# A nanobody against a DUF982 domain-containing protein

The target is a DUF982 domain-containing protein from Hyphomicrobiales: MSKPMEIRPFGIAIDVKPGGYRVVKSIQQMSEILLDRWPEDKRNDDWEVARAACARALDTWTSAEAARAAFIMAAQAANIHVDADASGSSLPKVGDRWL

The starting binder is a 120-residue nanobody: QVQLVETGGGLVQAGGSLRLSCAASGNISSIHIMGWFRQAPGKQRELVAAINVGGITVYADSVKGRFTISRDNTKGSVYLQMNSLKPEDTAVYYCAAISLLSRSTVDEYWGRGTQVTVSS

Backbone model:
């Protein structure tokens, strides 16, 4: 058994209603999404990097931040929307906020 | 193996600009993500910005709108344009790279860092 390795939270629009976000708070949650929820036709090199970075990032904050960045990039490459300020005011909305 | 060398750090007044450069050497073709981290005295190292081979970027909230990361695909170089600098941006800035070597295997590489000091 292990404690979740925490990261700065972010929202990801996967397995949610339009405009909604799942809040991701740990390496374990990122790994679960990559392995269990990621569309199979979107498992490209960005996905491979994110999965490997999550597996590597068990011990250090720097590795946790690198894994978080790699995950967000994989989501963007798959056209899965991410809200990097999930704890802020960037909450579920109708339509897009581009930029 | 990959080696990373940062340049462009220095002293600048608040409101000013600096451009950091990072040159990669060695197995450049394996590099998938390049980016910048920073560490201020007494703080943990934090992500500033990252960019992958496809040009997808991620920024820390504290630097969005002020910093721009870019990448030269042919040289294996990454750049950080830092505008509207604030004293809280003072830190050692480290270049980092993530290489994808084989299925499910990555390596991380780090530069030695370059000091950025923003005076009021």
């Amino acid at each position: 058994m292990s404690k979740p390795m925490e990261i700065r939270p972010f929202g990801i629009a996967i397995d949610v209603k339009p405009g909604g976000y799942r809040v991701v708070k740990s390496i374990q949650q990122m790994s679960e999404i990559l392995l269990d929820r990621w569309p199979e036709d979107k498992r490209n090199d960005d996905w491979e990097v994110a999965r490997a970075a999550c597996a590597r990032a068990l011990d250090t904050w720097t590795s946790a931040e690198a894994a978080r960045a790699a995950f967000i990039m994989a989501a963007q490459a798959a056209n899965i929307h991410v809200d990097a300020d999930a704890s802020g005011s960037s909450l579920p909305k109708v339509g897009d906020r581009w930029l | 193996q990959v080696q990373l060398v940062e340049t462009g750090g220095g002293l600048v007044q608040a409101g000013g600009s600096l451009r950091l450069s990072c040159a990669a050497s060695g197995n450049i073709s394996s590099i998938h993500i390049m980016g910048w981290f920073r560490q201020a005295p007494g703080k943990q190292r934090e992500l500033v910005a990252a960019i992958n081979v496809g040009g997808i970027t991620v920024y820390a909230d504290s630097v969005k709108g002020r910093f721009t990361i870019s990448r030269d695909n042919t040289k294996g170089s990454v750049y950080l344009q830092m505008n509207s600098l604030k004293p809280e941006d003072t830190a050692v800035y480290y270049c980092a790279a993530i290489s994808l070597l084989s299925r499910s295997t990555v390596d991380e590489y780090w530069g030695r860092g370059t000091q950025v000091t923003v005076s009021s």

The site is a largely helical face of the target, with an acidic cluster (Asp45, Asp46, Glu48), a basic Arg56, and nonpolar surface around Val49, Ala52, Ala66 and Met73. The nanobody meets it with all three CDRs and some framework. Numbering is sequential along each chain, not by an antibody scheme.

All structures and binding effects here come from computation, not experiment. Each mutant is built on the best design so far and compared with it.

## A50L + I98P

The binder's Ala50 in CDR2 grazes target Met73, and Ile98 in CDR3 grazes target Val49 and Ala66. If both mutations are made, binding is expected to be poorer. Leu50 packs against target Ala69, Ala70 and Met73, but the pose shifts and binder Ser104 loses its hydrogen bond to target Glu48. Either the added bulk or the proline's backbone constraint could be responsible. The starting design stays.

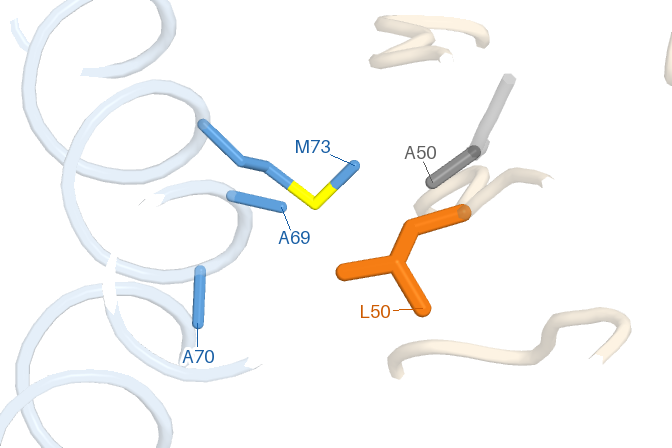
A50L beside target Ala69, Ala70 and Met73, with the old side chain gray, the new one orange and target residues blue. Only one of the repeated predictions is pictured each time, with dashes for its possible hydrogen bonds; the text follows the consensus of the predictions, so the two can differ.

## V58M + R103Y

Val58 in CDR2 rests on target Ile72 and Met73, while Arg103 in CDR3 forms a salt bridge with target Glu48. With this pair, the binder is predicted to bind more avidly. Met58 extends to target Ala69, whereas Tyr103 makes no steady contact. Fuller nonpolar packing is a plausible cause, though the mutations are not tested separately. Both are kept.

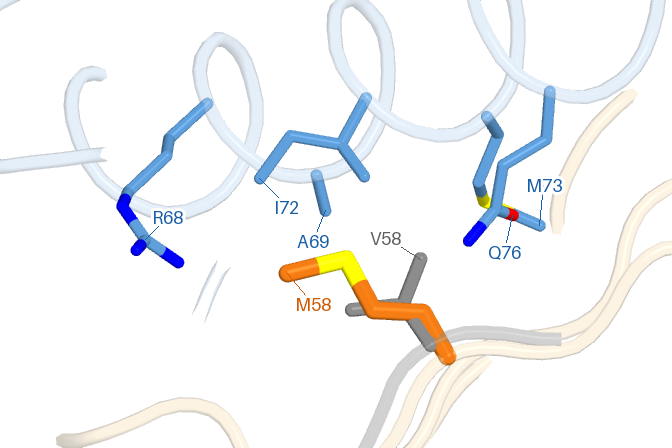
V58M with target Ala69, Ile72 and Met73.

## L100K + E108D

In CDR3, Leu100 lies against target Asp45, Glu48 and Val49. Glu108 pairs with target Arg56 and hydrogen-bonds to Ser63. The thing to know about this pair is that it greatly strengthens the predicted interaction. Lys100 forms salt bridges to both acids while still packing on Val49. The shorter Asp108 keeps both polar contacts and adds target Ala66. A positive charge should suit the acidic cluster better than leucine, but the credit belongs to the pair, and both carry forward.

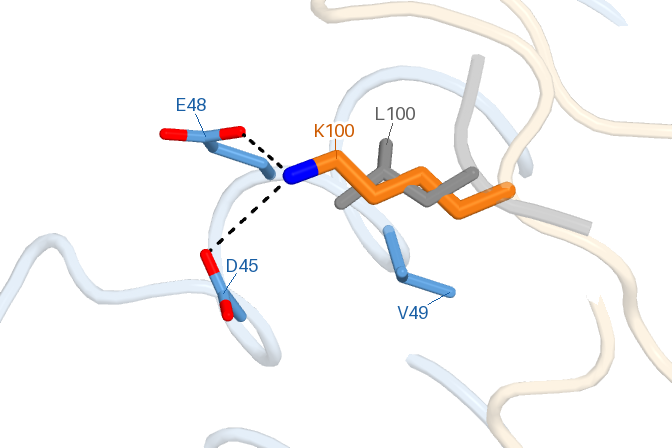
L100K with target Asp45, Glu48 and Val49.

## V106N

Val106 in CDR3 sits on target Val49, Ala52 and Ala53. The V106N substitution sharply reduces predicted affinity. Asn106 makes a backbone hydrogen bond to target Arg56, but the packing disappears, as do the salt bridges from binder Lys100 to Glu48 and binder Asp107 to Arg56. A polar amide probably cannot seat the loop on this nonpolar patch, so valine stays.

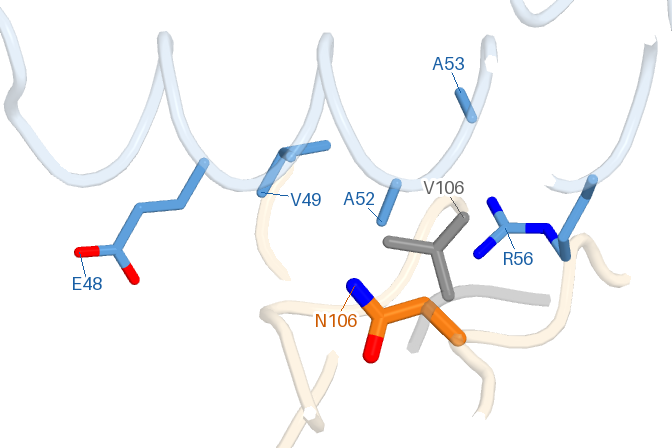
V106N with target Val49, Ala52, Ala53 and Arg56.

## I56F + T105W

Ile56 in CDR2 packs against target Met73, Gln76 and Ala77, and Thr105 in CDR3 only brushes target Ala52. Swap in both aromatics and the modelled binding ends up about the same. Phe56 covers the same residues, and Trp105 reaches target Arg56 and Trp61, but binder Asp108 loses its salt bridge. Gains and losses may cancel, and neither mutation is kept.

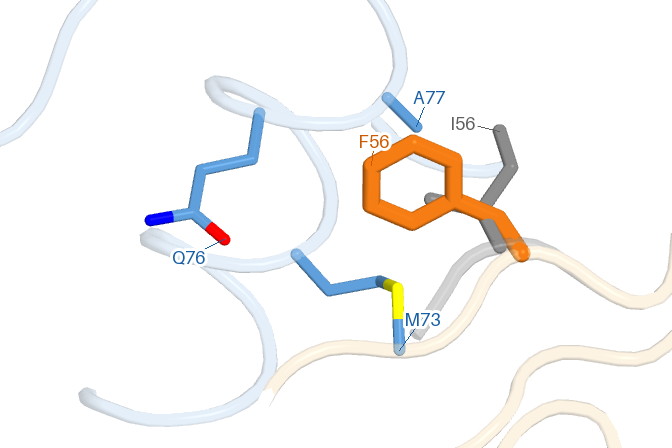
I56F with target Met73, Gln76 and Ala77.

## I33P + D107N

Ile33 in CDR1 touches target Ala70 and Met73, and Asp107 in CDR3 pairs with target Arg56. If both are mutated, binding is predicted to be much poorer. Pro33 contacts target Val49 instead, and Asn107 offers Arg56 only a neutral hydrogen bond. The missing charge, a distorted CDR1 or both could explain it. The pair is dropped.

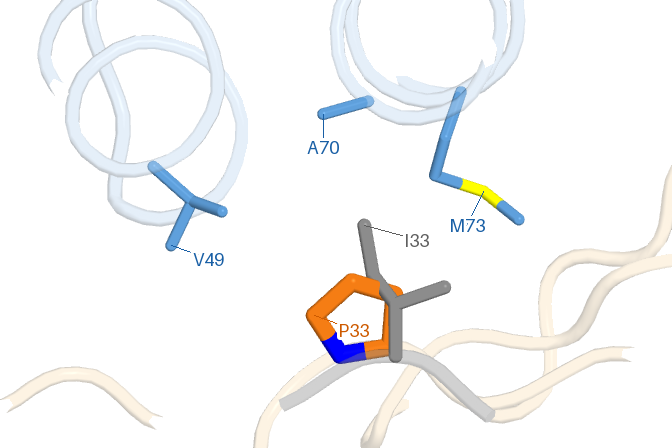
I33P with target Val49, Ala70 and Met73.

## I56D + I98V

Ile56 covers the target's Met73 patch, and Ile98 now packs on target Ala66. With these mutations, the binder is expected to bind far less avidly. Asp56 gives up the packing and puts a negative charge near target Asp46, while Val98 scarcely reaches Ala66. Repulsion and lost nonpolar contact probably both matter, and both isoleucines stay.

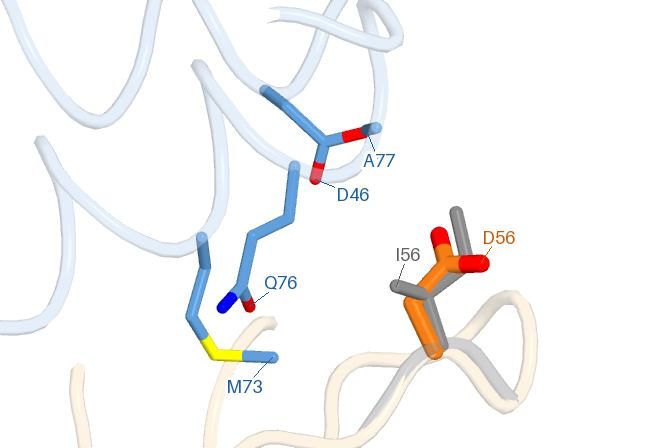
I56D with target Asp46, Met73, Gln76 and Ala77.

## N52S + D108T

Asn52 in CDR2 hydrogen-bonds to target Asp46 and touches Met73. Asp108 engages target Arg56, Ser63 and Ala66. The thing to know here is that the pair weakens the predicted interaction. Ser52 and Thr108 make only glancing contact with those partners, presumably because serine is too short and threonine lacks the charge. Neither is adopted.

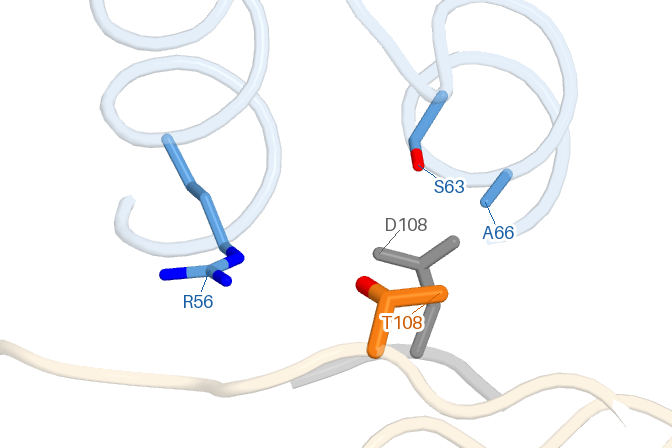
D108T with target Arg56, Ser63 and Ala66.

## I33S + I51K

Ile33 packs on target Ala70 and Met73, which Ile51 in CDR2 hardly reaches. The double substitution is about neutral for predicted affinity. Both new residues merely skim Met73, suggesting that the packing at 33 is dispensable and that 51 has little part in the interface. The best design so far stands.

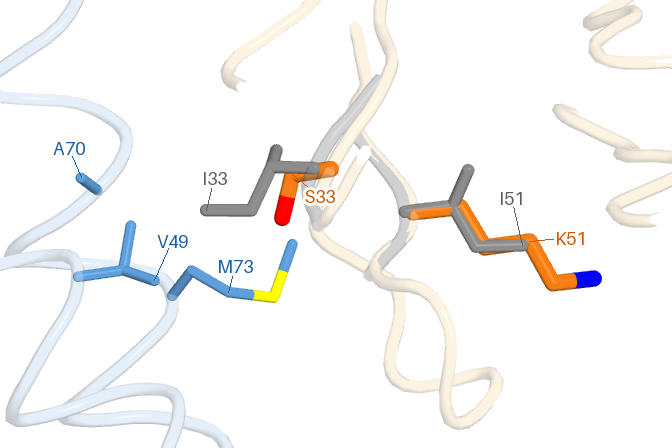
I33S and I51K with target Val49, Ala70 and Met73.

## I98V + K100Y

Ile98 rests on target Ala66, and Lys100 bridges target Asp45 and Glu48. Swap in this pair and the result is predicted to be a much weaker binder. Tyr100 still packs and hydrogen-bonds to Glu48, but cannot form salt bridges, and Val98 again falls short of Ala66. Either loss could contribute, and neither mutation survives.

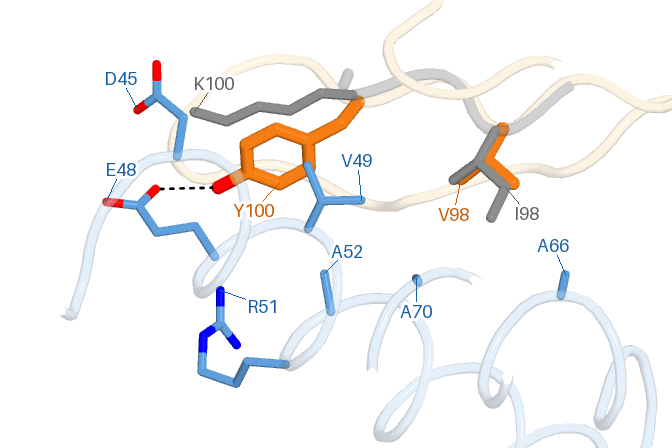
K100Y and I98V with target Asp45, Glu48, Val49 and Ala66.

## V106M

Val106 fits against target Val49, Ala52 and Ala53. If it becomes methionine, binding is expected to be poorer. Met106 keeps both alanines but trades Val49 for target Arg56. The penalty is milder than with asparagine, so the patch seems to prefer a side chain that is both nonpolar and compact. Valine remains.

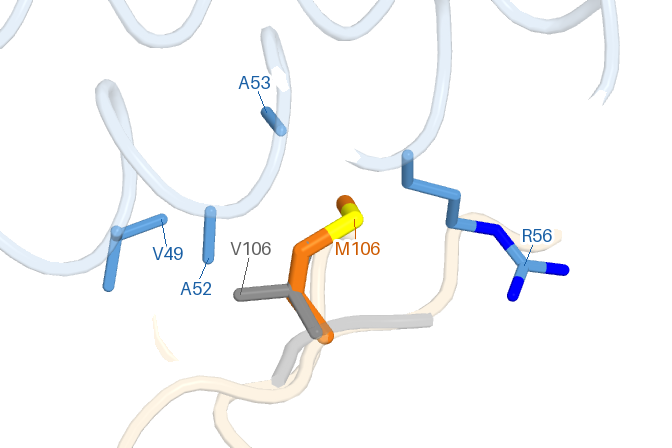
V106M with target Val49, Ala52, Ala53 and Arg56.

## K100L + D108K

Lys100 pairs with target Asp45 and Glu48, and Asp108 with target Arg56. With both replaced, the binder is predicted to bind far less avidly. Leu100 packs without salt bridges, and Lys108 abandons Arg56, only grazing target Thr62. Losing charge complementarity at two sites is the likely cause, and the mutant is set aside.

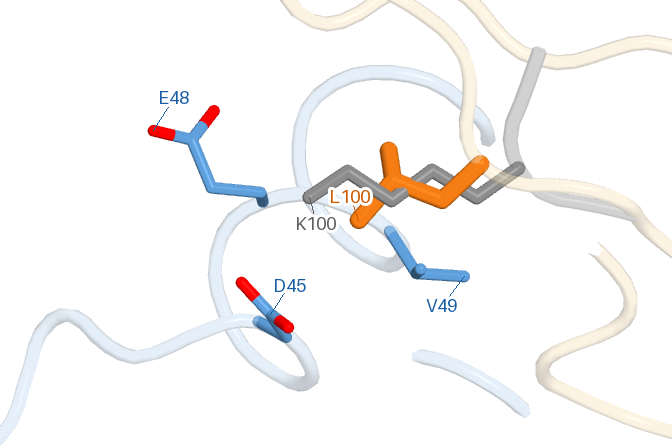
K100L with target Asp45, Glu48 and Val49.

## H32I + I56L

His32 in CDR1 packs on target Asp45 and Val49 and hydrogen-bonds to Asp46, while Ile56 lies on the Met73 patch. The thing to know about this pair is that it greatly weakens the computed interaction. Ile32 retains only Val49, and binder Lys100 loses its bridge to target Glu48. Leu56 keeps isoleucine's partners, so suspicion falls on removing a polar residue beside the acids, though that mutation is not isolated. Neither is retained.

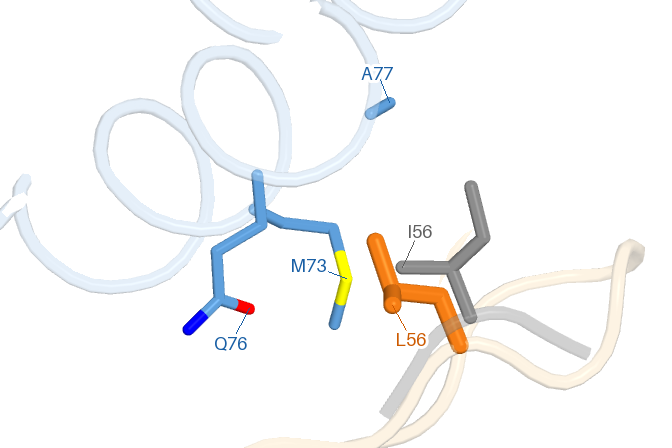
I56L with target Met73, Gln76 and Ala77.

## I98F

Ile98 packs on target Ala66. The I98F substitution strongly reduces predicted affinity. Phe98 still touches Ala66, but binder Val106 leaves target Val49, and the salt bridges from Lys100 to target Glu48 and from Asp107 to target Arg56 break. The ring probably pushes the rest of CDR3 out of place, so isoleucine stays.

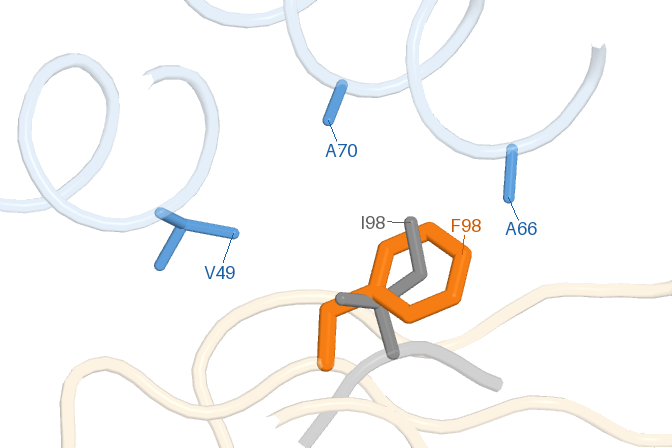
I98F with target Val49, Ala66 and Ala70.

## I98D + V106I

Ile98 contacts target Ala66, and Val106 covers target Val49, Ala52 and Ala53. Swap in both and the modelled binder ends up much weaker. Asp98 gains a salt bridge to target Arg56 but leaves Ala66, and Ile106 slips off Val49 and Ala53. Binder Lys100 also loses its bridge to target Glu48. One new ion pair apparently cannot repay the disturbed packing, and the mutant is discarded.

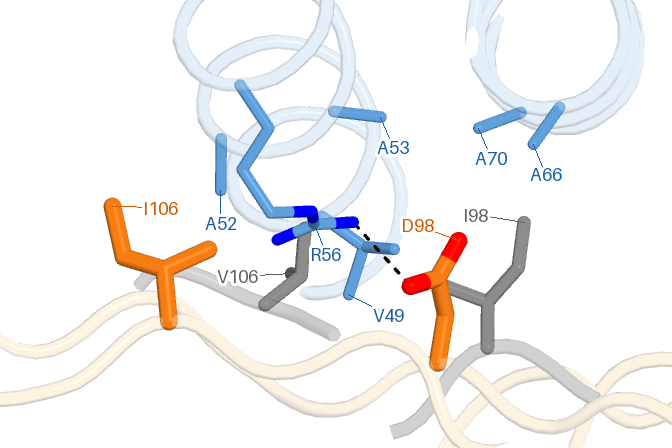
V106I and I98D with target Val49, Ala52, Ala53, Arg56 and Ala66.

## D108Q

Asp108 pairs with target Arg56, hydrogen-bonds to Ser63 and touches Ala66. If D108Q is made, binding is predicted to be poorer. Gln108 hydrogen-bonds to both polar partners but loses the salt bridge and the Ala66 contact. This single mutation suggests that a short acid serves better here than a neutral amide. Aspartate stays.

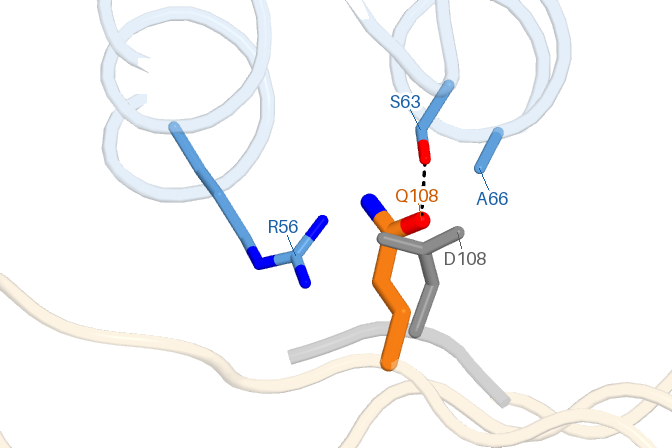
D108Q with target Arg56, Ser63 and Ala66.

## I98F + K100P

Ile98 sits against target Ala66, and Lys100 against the acidic cluster. With this pair, the binder is expected to bind far less avidly. Pro100 packs on target Glu48 and Val49 without salt bridges, and binder Val106 again loses Val49. Phe98 is already costly alone, so the proline's share is unclear. Neither is taken forward.

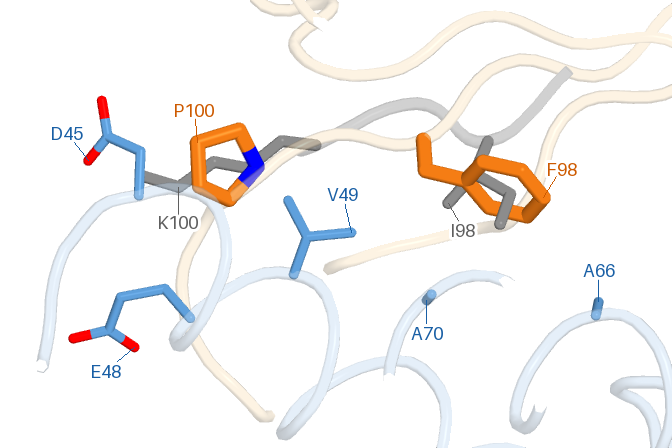
K100P and I98F with target Asp45, Glu48, Val49 and Ala66.

## T105L

Thr105 makes only slight contact with target Ala52. The thing to know about T105L is that it strengthens the predicted interaction. Leu105 is just as peripheral, but neighboring Val106 gains a backbone hydrogen bond to target Arg56. The loop may settle better, although that bond also appears in poorer mutants and does not fully explain the gain. Leu105 is kept.

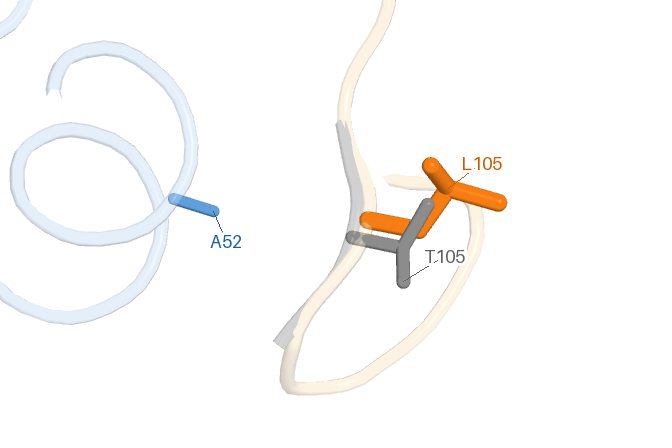
T105L with target Ala52.

## I33L + S104G

Ile33 packs on target Ala70 and Met73, and Ser104 in CDR3 skims target Arg51 and Ala52. The double substitution is roughly neutral for predicted affinity. Both new residues keep those contacts. Binder Lys100 and Tyr103 lose touch with target Glu48, so that pairing alone seems not to be decisive. Neither mutation is kept.

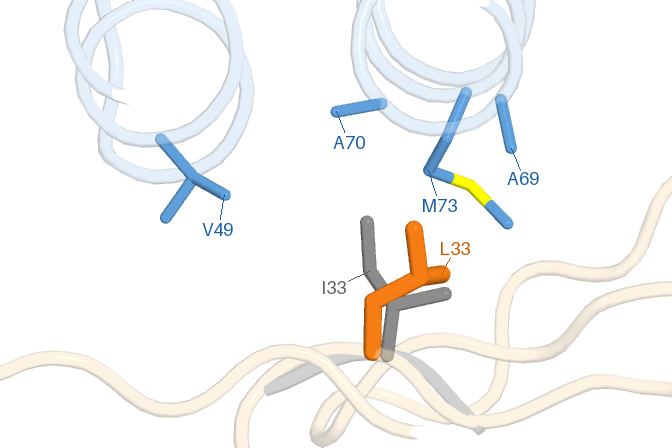
I33L with target Ala70 and Met73.

## The final design

The best design overall carries V58M + L100K + R103Y + T105L + E108D. It has a confidently modelled interface and is predicted to bind far better than the start.

Its sequence is: QVQLVETGGGLVQAGGSLRLSCAASGNISSIHIMGWFRQAPGKQRELVAAINVGGITMYADSVKGRFTISRDNTKGSVYLQMNSLKPEDTAVYYCAAISKLSYSLVDDYWGRGTQVTVSS

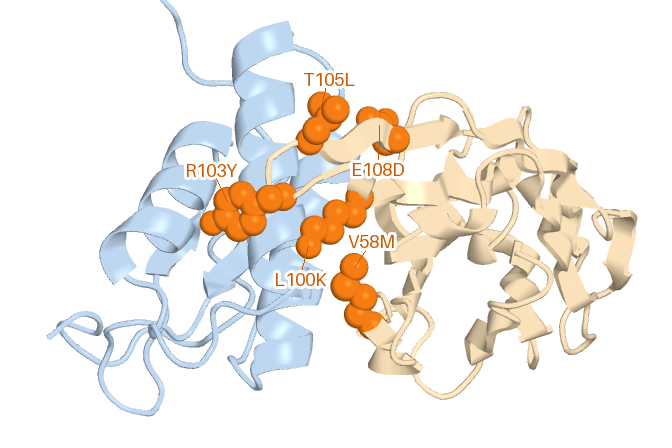
The final complex, with the target pale blue, the binder pale orange and the side chains that differ from the start as orange spheres.

## What this target wants

The predictions favor a CDR3 that matches charges on either side of a nonpolar patch: Lys100 facing target Asp45 and Glu48, and Asp107 and Asp108 facing target Arg56. Between them, they favor compact Val106 on target Val49, Ala52 and Ala53, with Ile98 on target Ala66. Single mutations support the choices at 98, 106 and 108, as well as leucine over threonine at 105. The case for Lys100 and Asp107 rests on double mutants.

Elsewhere, also judging from pairs, the models favor hydrogen-bonding His32 and Asn52 beside target Asp46, and nonpolar side chains at 56 and 58 over target Met73. Binder positions 33, 51 and 104 appear more forgiving.

The predictions argue against a polar or longer side chain at 106, an aromatic ring at 98, an acid at 56, and losing the complementary charges at 100, 107 or 108. A new contact seldom seems to help if it unseats the rest of CDR3.